# Redesigning a minibinder for an aminopeptidase N C-terminal domain protein

The target was an aminopeptidase N C-terminal domain-containing protein from Gammaproteobacteria, or possibly one domain of it.

Target sequence: YSDEELAFLIQHETNGFNQWQATQTLLERILLEDNSADTYIQAIQSTLPELVGSDPLLASRLFDVPTEGYLGSRIDQNYAPADIHVKREALLNRLAQELGSFWKDT

Starting minibinder, 84 residues: MKSIKEIIKEAEEKGEEVFAAGDKLFDENGNVIRDLTKEQIEEFFEILGPFAELMYRYFEQNNIEPKEAAKIATRLFRKLRAAQ

Co-folded model of the target and the binder:
């Protein structure tokens, strides 16, 4: 699936496991394949405000960023623990900032 | 021993606005209402779940004052509890 198709699943899928799995696929691409985080973040921003009211447990799982240990187990050849740490930290920091209106408007 | 969910719910039923920060529960005027146990603090963060890390990153990034941070965190806590 393309990034755009996965983002559509995050926004419109009624099966929570499928929504979560779509987030995990995008997160792995961002952290392991240097994919842009833009599509993932936009999908979270559009989905999260309504979802936190209707299904808060699912809402919290949409940004379960994989652990560095899990990410390391997915790549043997190009494993650089410091690079994965830096990318994961940058994603978490960007996501926290991009959700600014959500924090303020809750 | 009451859970922090029960403590905050009881305050709401009395019409009191309360905020959890550190090991204390505060009223709207900033007065300490009670101390929170370690278990109550852990429950507060467990209910916030994955939101807690992102929220506190946001607070640090934007130099949010502790009182305002407590208001934001407690409002989200109430929403997560109430959506059940």
């Amino acid at each position: 699936y393309s990034d755009e198709e996965l983002a559509f699943l995050i926004q419109h899928e009624t099966n929570g496991f499928n929504q979560w799995q779509a987030t995990q696929t995008l997160l792995e691409r961002i952290l392991l394949e240097d994919n842009s985080a833009d599509t993932y973040i936009q999908a979270i921003q559009s989905t999260l405000p309504e979802l936190v009211g209707s299904d808060p447990l699912l809402a919290s799982r949409l940004f379960d960023v994989p652990t560095e240990g899990y990410l390391g187990s997915r790549i043997d050849q190009n494993y650089a623990p410091a690079d994965i740490h830096v990318k994961r930290e940058a994603l978490l920091n960007r996501l926290a900032q991009e959700l600014g209106s959500f924090w303020k408007d809750t | 021993m009451k859970s922090i969910k029960e403590i905050i719910k009881e305050a709401e039923e009395k019409g009191e606005e309360v905020f959890a920060a550190g090991d204390k529960l505060f009223d709207e005027n900033g007065n300490v209402i009670r101390d929170l146990t370690k278990e109550q603090i852990e429950e507060f963060f467990e209910i916030l779940g994955p939101f807690a890390e992102l929220m506190y990153r946001y607070f640090e990034q934007n130099n949010i004052e502790p009182k305002e941070a407590a208001k934001i965190a407690t409002r989200l806590f109430r929403k997560l509890r109430a959506a059940q």

All structures, and all verdicts on whether binding rose, fell or held, were computed rather than measured.

The starting design lay against a mostly helical patch, chiefly through its third helix. Binder P50, F51 and L54 gathered around target F63, while binder F51, L54, M55 and Y58 met target W103. Binder R57 formed a salt bridge with target E89, and binder Q61 and N62 hydrogen-bonded to target N93 and Q97, respectively. From helix 4, binder L76 and K79 rested on target T106.

Each trial modified the best design so far, the parent sequence, and only predicted improvements were carried forward.

Trial 1. Q40E/E46K/I47L made for a better predicted binder against the target and was kept. None of these helix 2 positions held a lasting target contact before or after, and binder F51 drew away from target L48 and A59. The contacts did not explain the gain.

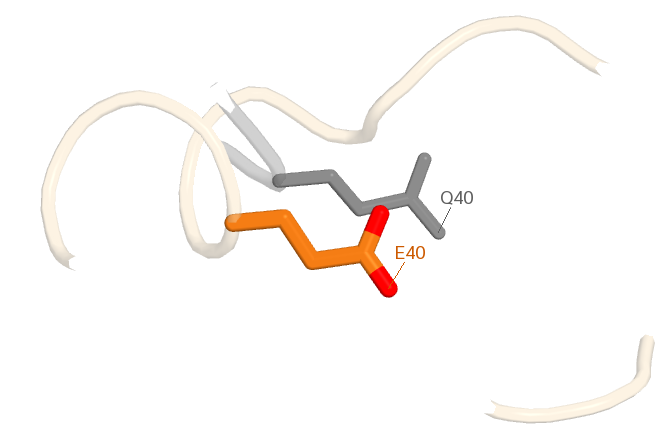
Binder Q40E, with the old binder overlaid on the new pose; close-ups show old side chains in gray, new ones in orange and any target residues in blue. Dashes in these pictures mark polar contacts in a single prediction; the text counts only contacts that most of the models share.

Trial 2. F51L/E53D/R75W appeared highly detrimental to predicted binding. The smaller binder L51 gained a backbone hydrogen bond to target S60 but no longer reached target V52 and F102, which binder W75 now touched. Binder D53 had no stable partner, and binder L54 lost target W103. Disturbed hydrophobic packing may have outweighed the additions.

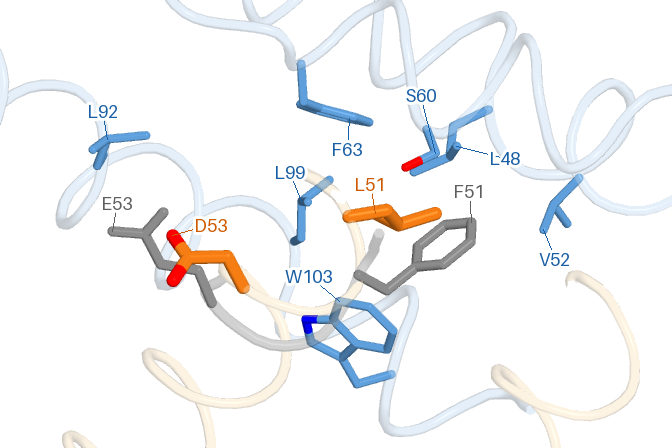
Binder F51L and E53D with target V52, S60, F63, L92 and W103.

Trial 3. With N29D/L48Q/A73Y in place, the parent sequence was predicted to be outperformed, and this design replaced it. The substituted residues stayed off the interface, but binder E53 gained a salt bridge with target R88 and binder P50 met target D64, while binder F51 lost target V52, S60 and W103. The benefit was presumably indirect, perhaps through a change in how the helices sat.

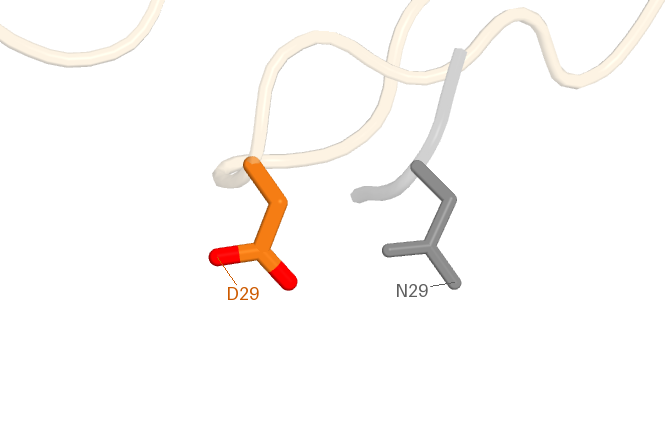
Binder N29D, with the old binder overlaid on the new pose.

Trial 4. R57T made for a worse binder in the prediction. This helix 3 arginine had paired with target E89, lain along target L92 and N93, and hydrogen-bonded to the latter. Threonine touched target N93 and A96 but lost the salt bridge and hydrogen bond. As a lone substitution, it suggested that arginine's reach and charge mattered here.

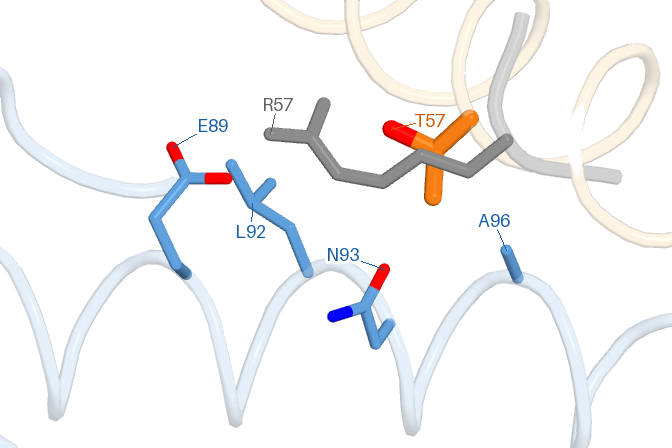
Binder R57T with target E89, L92, N93 and A96.

Trial 5. I41L/P50K/Q61S appeared very harmful to modelled binding. Binder L41 stayed clear of the target, and binder K50 added contact with target F63. The short binder S61 still hydrogen-bonded to target Q97 but lost the backbone of target N93, and binder E53 parted from target R88. Either those polar losses or the removal of a rigid proline early in helix 3 could have been costly.

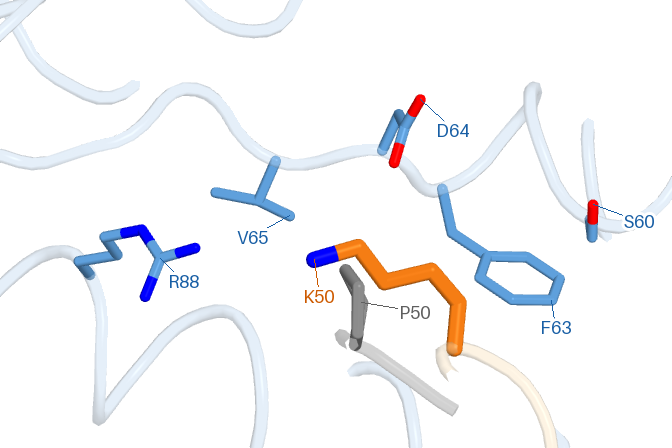
Binder P50K with target S60, F63, D64, V65 and R88.

Trial 6. Set against E53L/Q61I/K79F, the parent sequence was predicted to be much the better binder. Binder position 53 lost its salt bridge to target R88, position 61 its hydrogen bonds to the backbone of target N93 and Q97, and position 79 its bond to the backbone of target T106. Binder I61 and F79 still touched the target, but nonpolar contact apparently could not compensate.

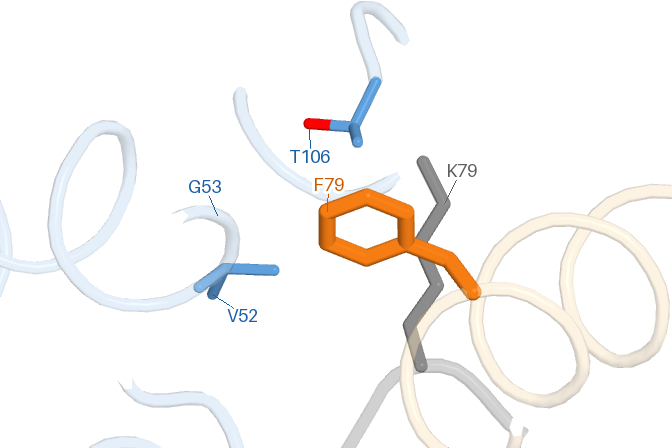
Binder K79F with target V52, G53 and T106.

Trial 7. A20V made for a better computed binder and joined the parent sequence. This strand position had no lasting target contact in either form. Elsewhere, binder E53 settled against target L92, and binder R57 lost its hydrogen bond to target N93. Valine suits strands and may have steadied the fold, though the contacts gave no clear explanation.

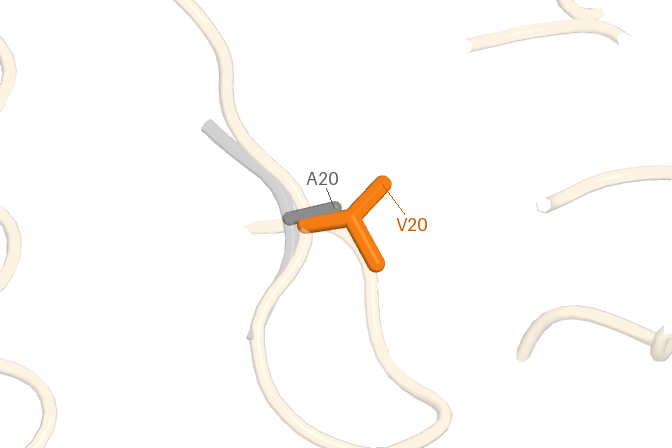
Close-up of binder A20V.

Trial 8. V18I/E42D/E60Y appeared inconsequential for predicted binding and was not retained. These positions, in a loop, helix 2 and helix 3, engaged the target neither before nor after, which fitted the neutral result.

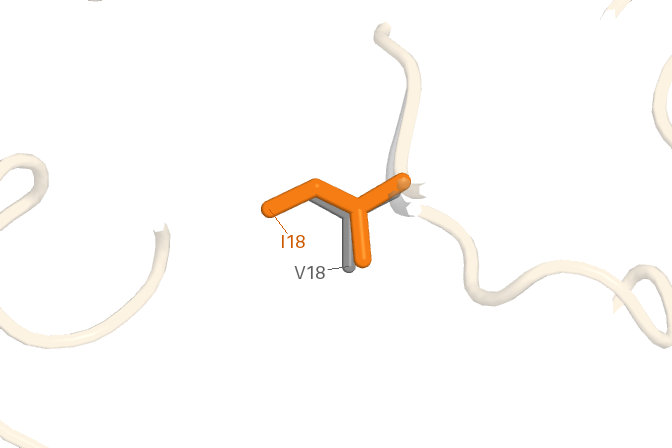
Close-up of binder V18I.

Trial 9. P50K/M55F/K79R left the parent sequence the far better binder in the model. Binder F55 stayed on target W103, and binder R79 hydrogen-bonded to the backbone of target T106. However, binder K50 traded target D64 and V65 for F63, and binder E53 lost target R88 and L92. That salt bridge had also vanished in trial 5, making P50K a suspect, though it was not tested alone.

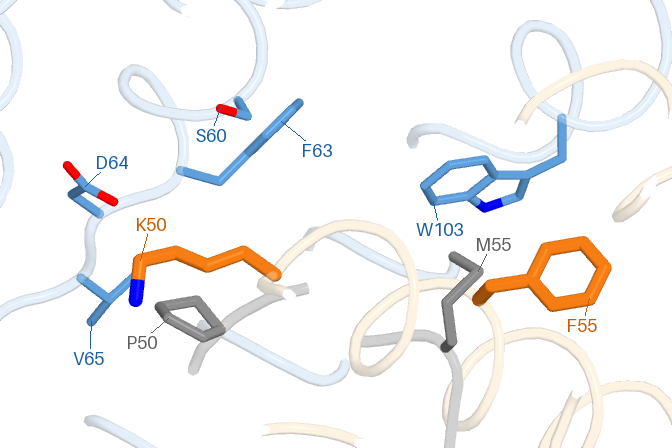
Binder P50K and M55F with target F63, D64, V65 and W103.

Trial 10. G15E made for an essentially unchanged binder by prediction, so the parent sequence stood. Neither residue in this loop held on to the target, and the added charge seemed to be tolerated.

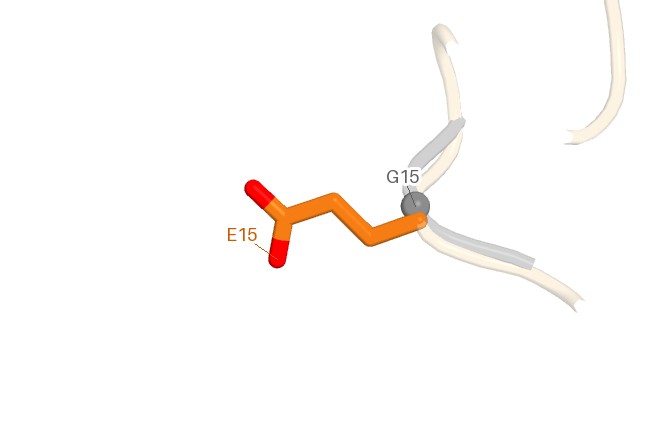
Close-up of binder G15E.

Trial 11. R57L/Q61S/L76M appeared strongly detrimental to computed binding. Binder L57 preserved the packing against target L92 and N93 but could not pair with target E89. Binder S61 again fell short of the target N93 backbone, while binder M76 added target F102. As in trial 6, new nonpolar contact seemed a poor exchange for polar bonds.

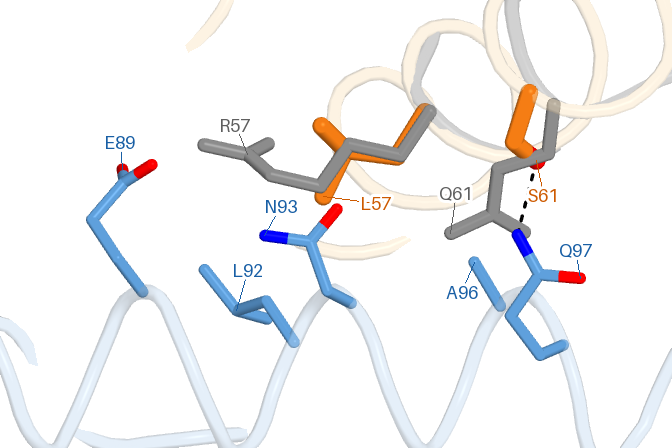
Binder R57L and Q61S with target E89, L92, N93 and Q97.

Trial 12. Compared with E53S/Y58L/L80A, the parent sequence was expected to bind far better. Binder E53 had paired with target R88, binder Y58 had covered target G100 and W103, and binder L80 had touched target S60. Shrinking them together plausibly removed too much support, but the variant could not be placed reliably, so its contacts were unknown.

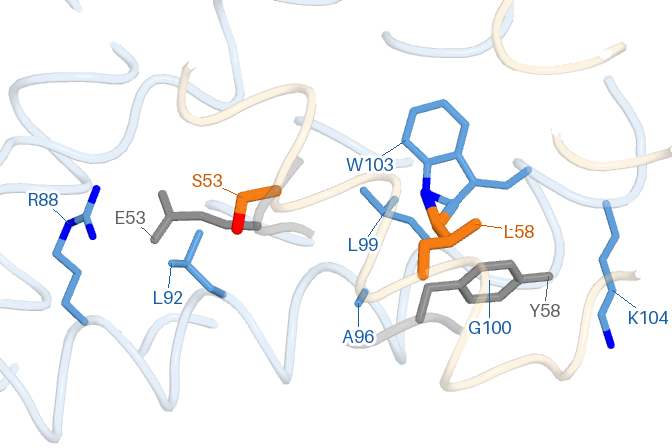
Binder Y58L and E53S with target R88, L92, G100 and W103.

Trial 13. E53R/R57H/K79E made for a much worse predicted binder. Binder R53 bridged to target E89 in place of target R88, taking the partner that binder H57 no longer held. Binder E79 only grazed the target, and the binder shifted position. Simply supplying target E89 with a positive charge was apparently not enough.

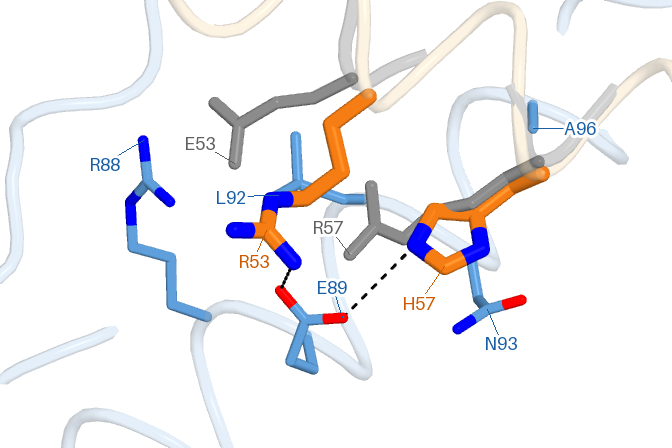
Binder R57H and E53R with target R88, E89, L92 and N93.

Trial 14. L54F/L80V/R81L appeared severely damaging to predicted binding. Binder L54 had nestled among target F63, L92, L95, A96 and W103, whereas binder L80 had met target S60 and binder R81 had only brushed target L57. Phenylalanine may have been too bulky for the pocket, but there was no trustworthy model of the complex to check this against.

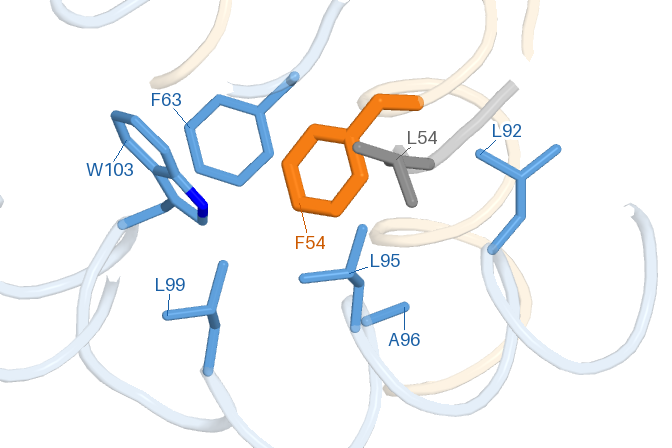
Binder L54F with target F63, L92, L95, A96 and W103.

Trial 15. With F77M applied, the parent sequence remained the better predicted binder. Neither side chain at this helix 4 position stayed in touch with the target, yet binder E53 lost target R88 and L92, and binder P50 and F51 rearranged their contacts. The phenylalanine may have supported the binding face from within the binder.

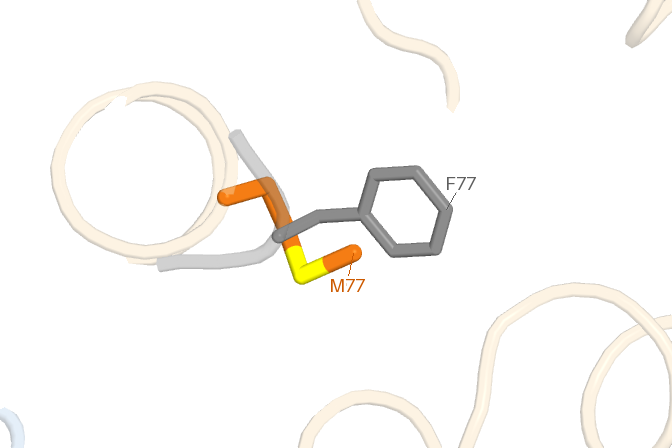
Close-up of binder F77M.

Trial 16. P50F/F51I/E53Y made for a far poorer binder in the model. Binder F50 spread over target F63, V65 and L92, and binder I51 reached target S60, F63 and W103. Binder Y53, however, gave up the salt bridge to target R88 and only skimmed target L92. The lost charge pair or the missing proline may have outweighed the broader packing.

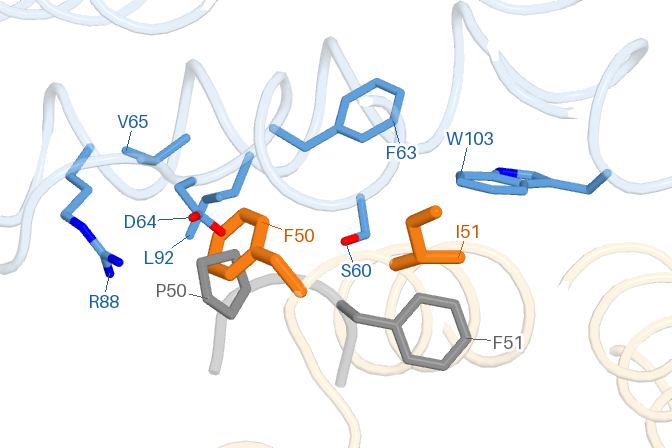
Binder P50F and F51I with target S60, F63, V65, L92 and W103.

Trial 17. F51Y/L76H/R81K appeared highly unfavorable for predicted binding. Binder Y51 and H76 formed hydrogen bonds with target W103, binder K81 sat clear of the target, and binder E53 lost target R88 and L92. Polar groups must shed water to enter a hydrophobic patch, a cost the new bonds may not have repaid.

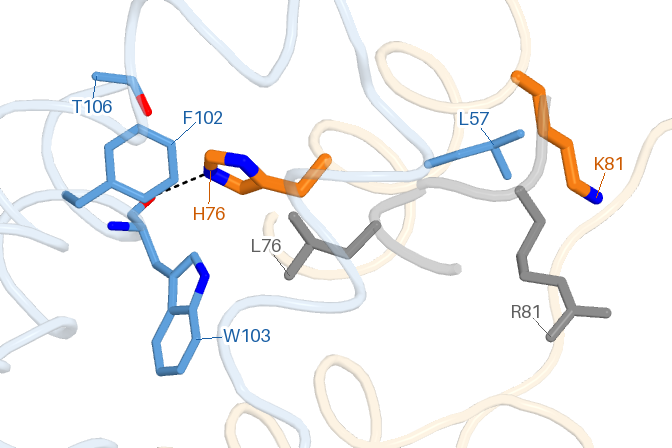
Binder L76H and R81K with target L57, F102, W103 and T106.

Trial 18. With E60Y alone, the parent sequence was roughly matched in predicted binding and stayed in place. Although on helix 3, this position found no lasting target partner with either side chain, in agreement with trial 8.

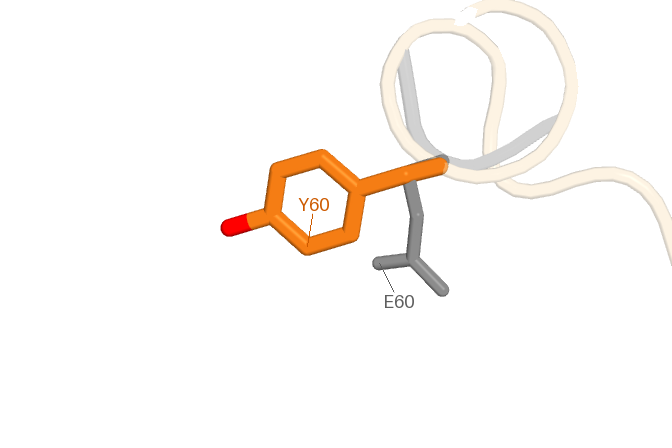
Close-up of binder E60Y.

The best design came from trial 7 and carried A20V/N29D/Q40E/E46K/I47L/L48Q/A73Y. It was predicted to bind far better than the start, with a confidently modelled interface.

Final sequence: MKSIKEIIKEAEEKGEEVFVAGDKLFDEDGNVIRDLTKEEIEEFFKLQGPFAELMYRYFEQNNIEPKEAAKIYTRLFRKLRAAQ

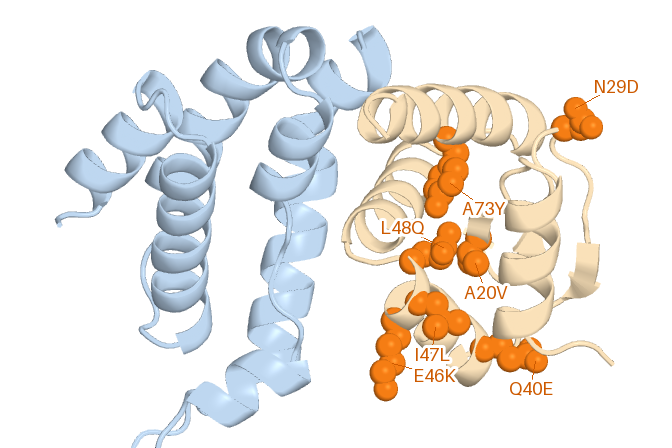
The final complex, with the target in pale blue, the binder in pale orange and side chains that differ from the start as orange spheres.

## What this target wants from a binder

The predictions favored a hydrophobic center: binder L54 in the pocket between target F63 and W103, binder F51 on target F63, and binder M55, Y58 and L76 around target W103. They also favored keeping binder P50 beside target D64 and V65. Helix 4 completed the surface, with binder R75 and K79 at target T106 and binder L80 at target S60.

Around that center, they favored polar side chains with the right charge and reach: binder E53 for target R88, binder R57 for target E89, and binder Q61 for the backbone of target N93 and Q97. Of these interface residues, only R57 was substituted alone, so the other preferences are inferred from combined changes.

The predictions argued against trading these polar bonds for hydrophobic contact, crowding the leucine pocket, adding polar groups beside target W103, or replacing binder F77 with methionine. Every predicted gain came from keeping the contacting residues and changing positions with no lasting target contact.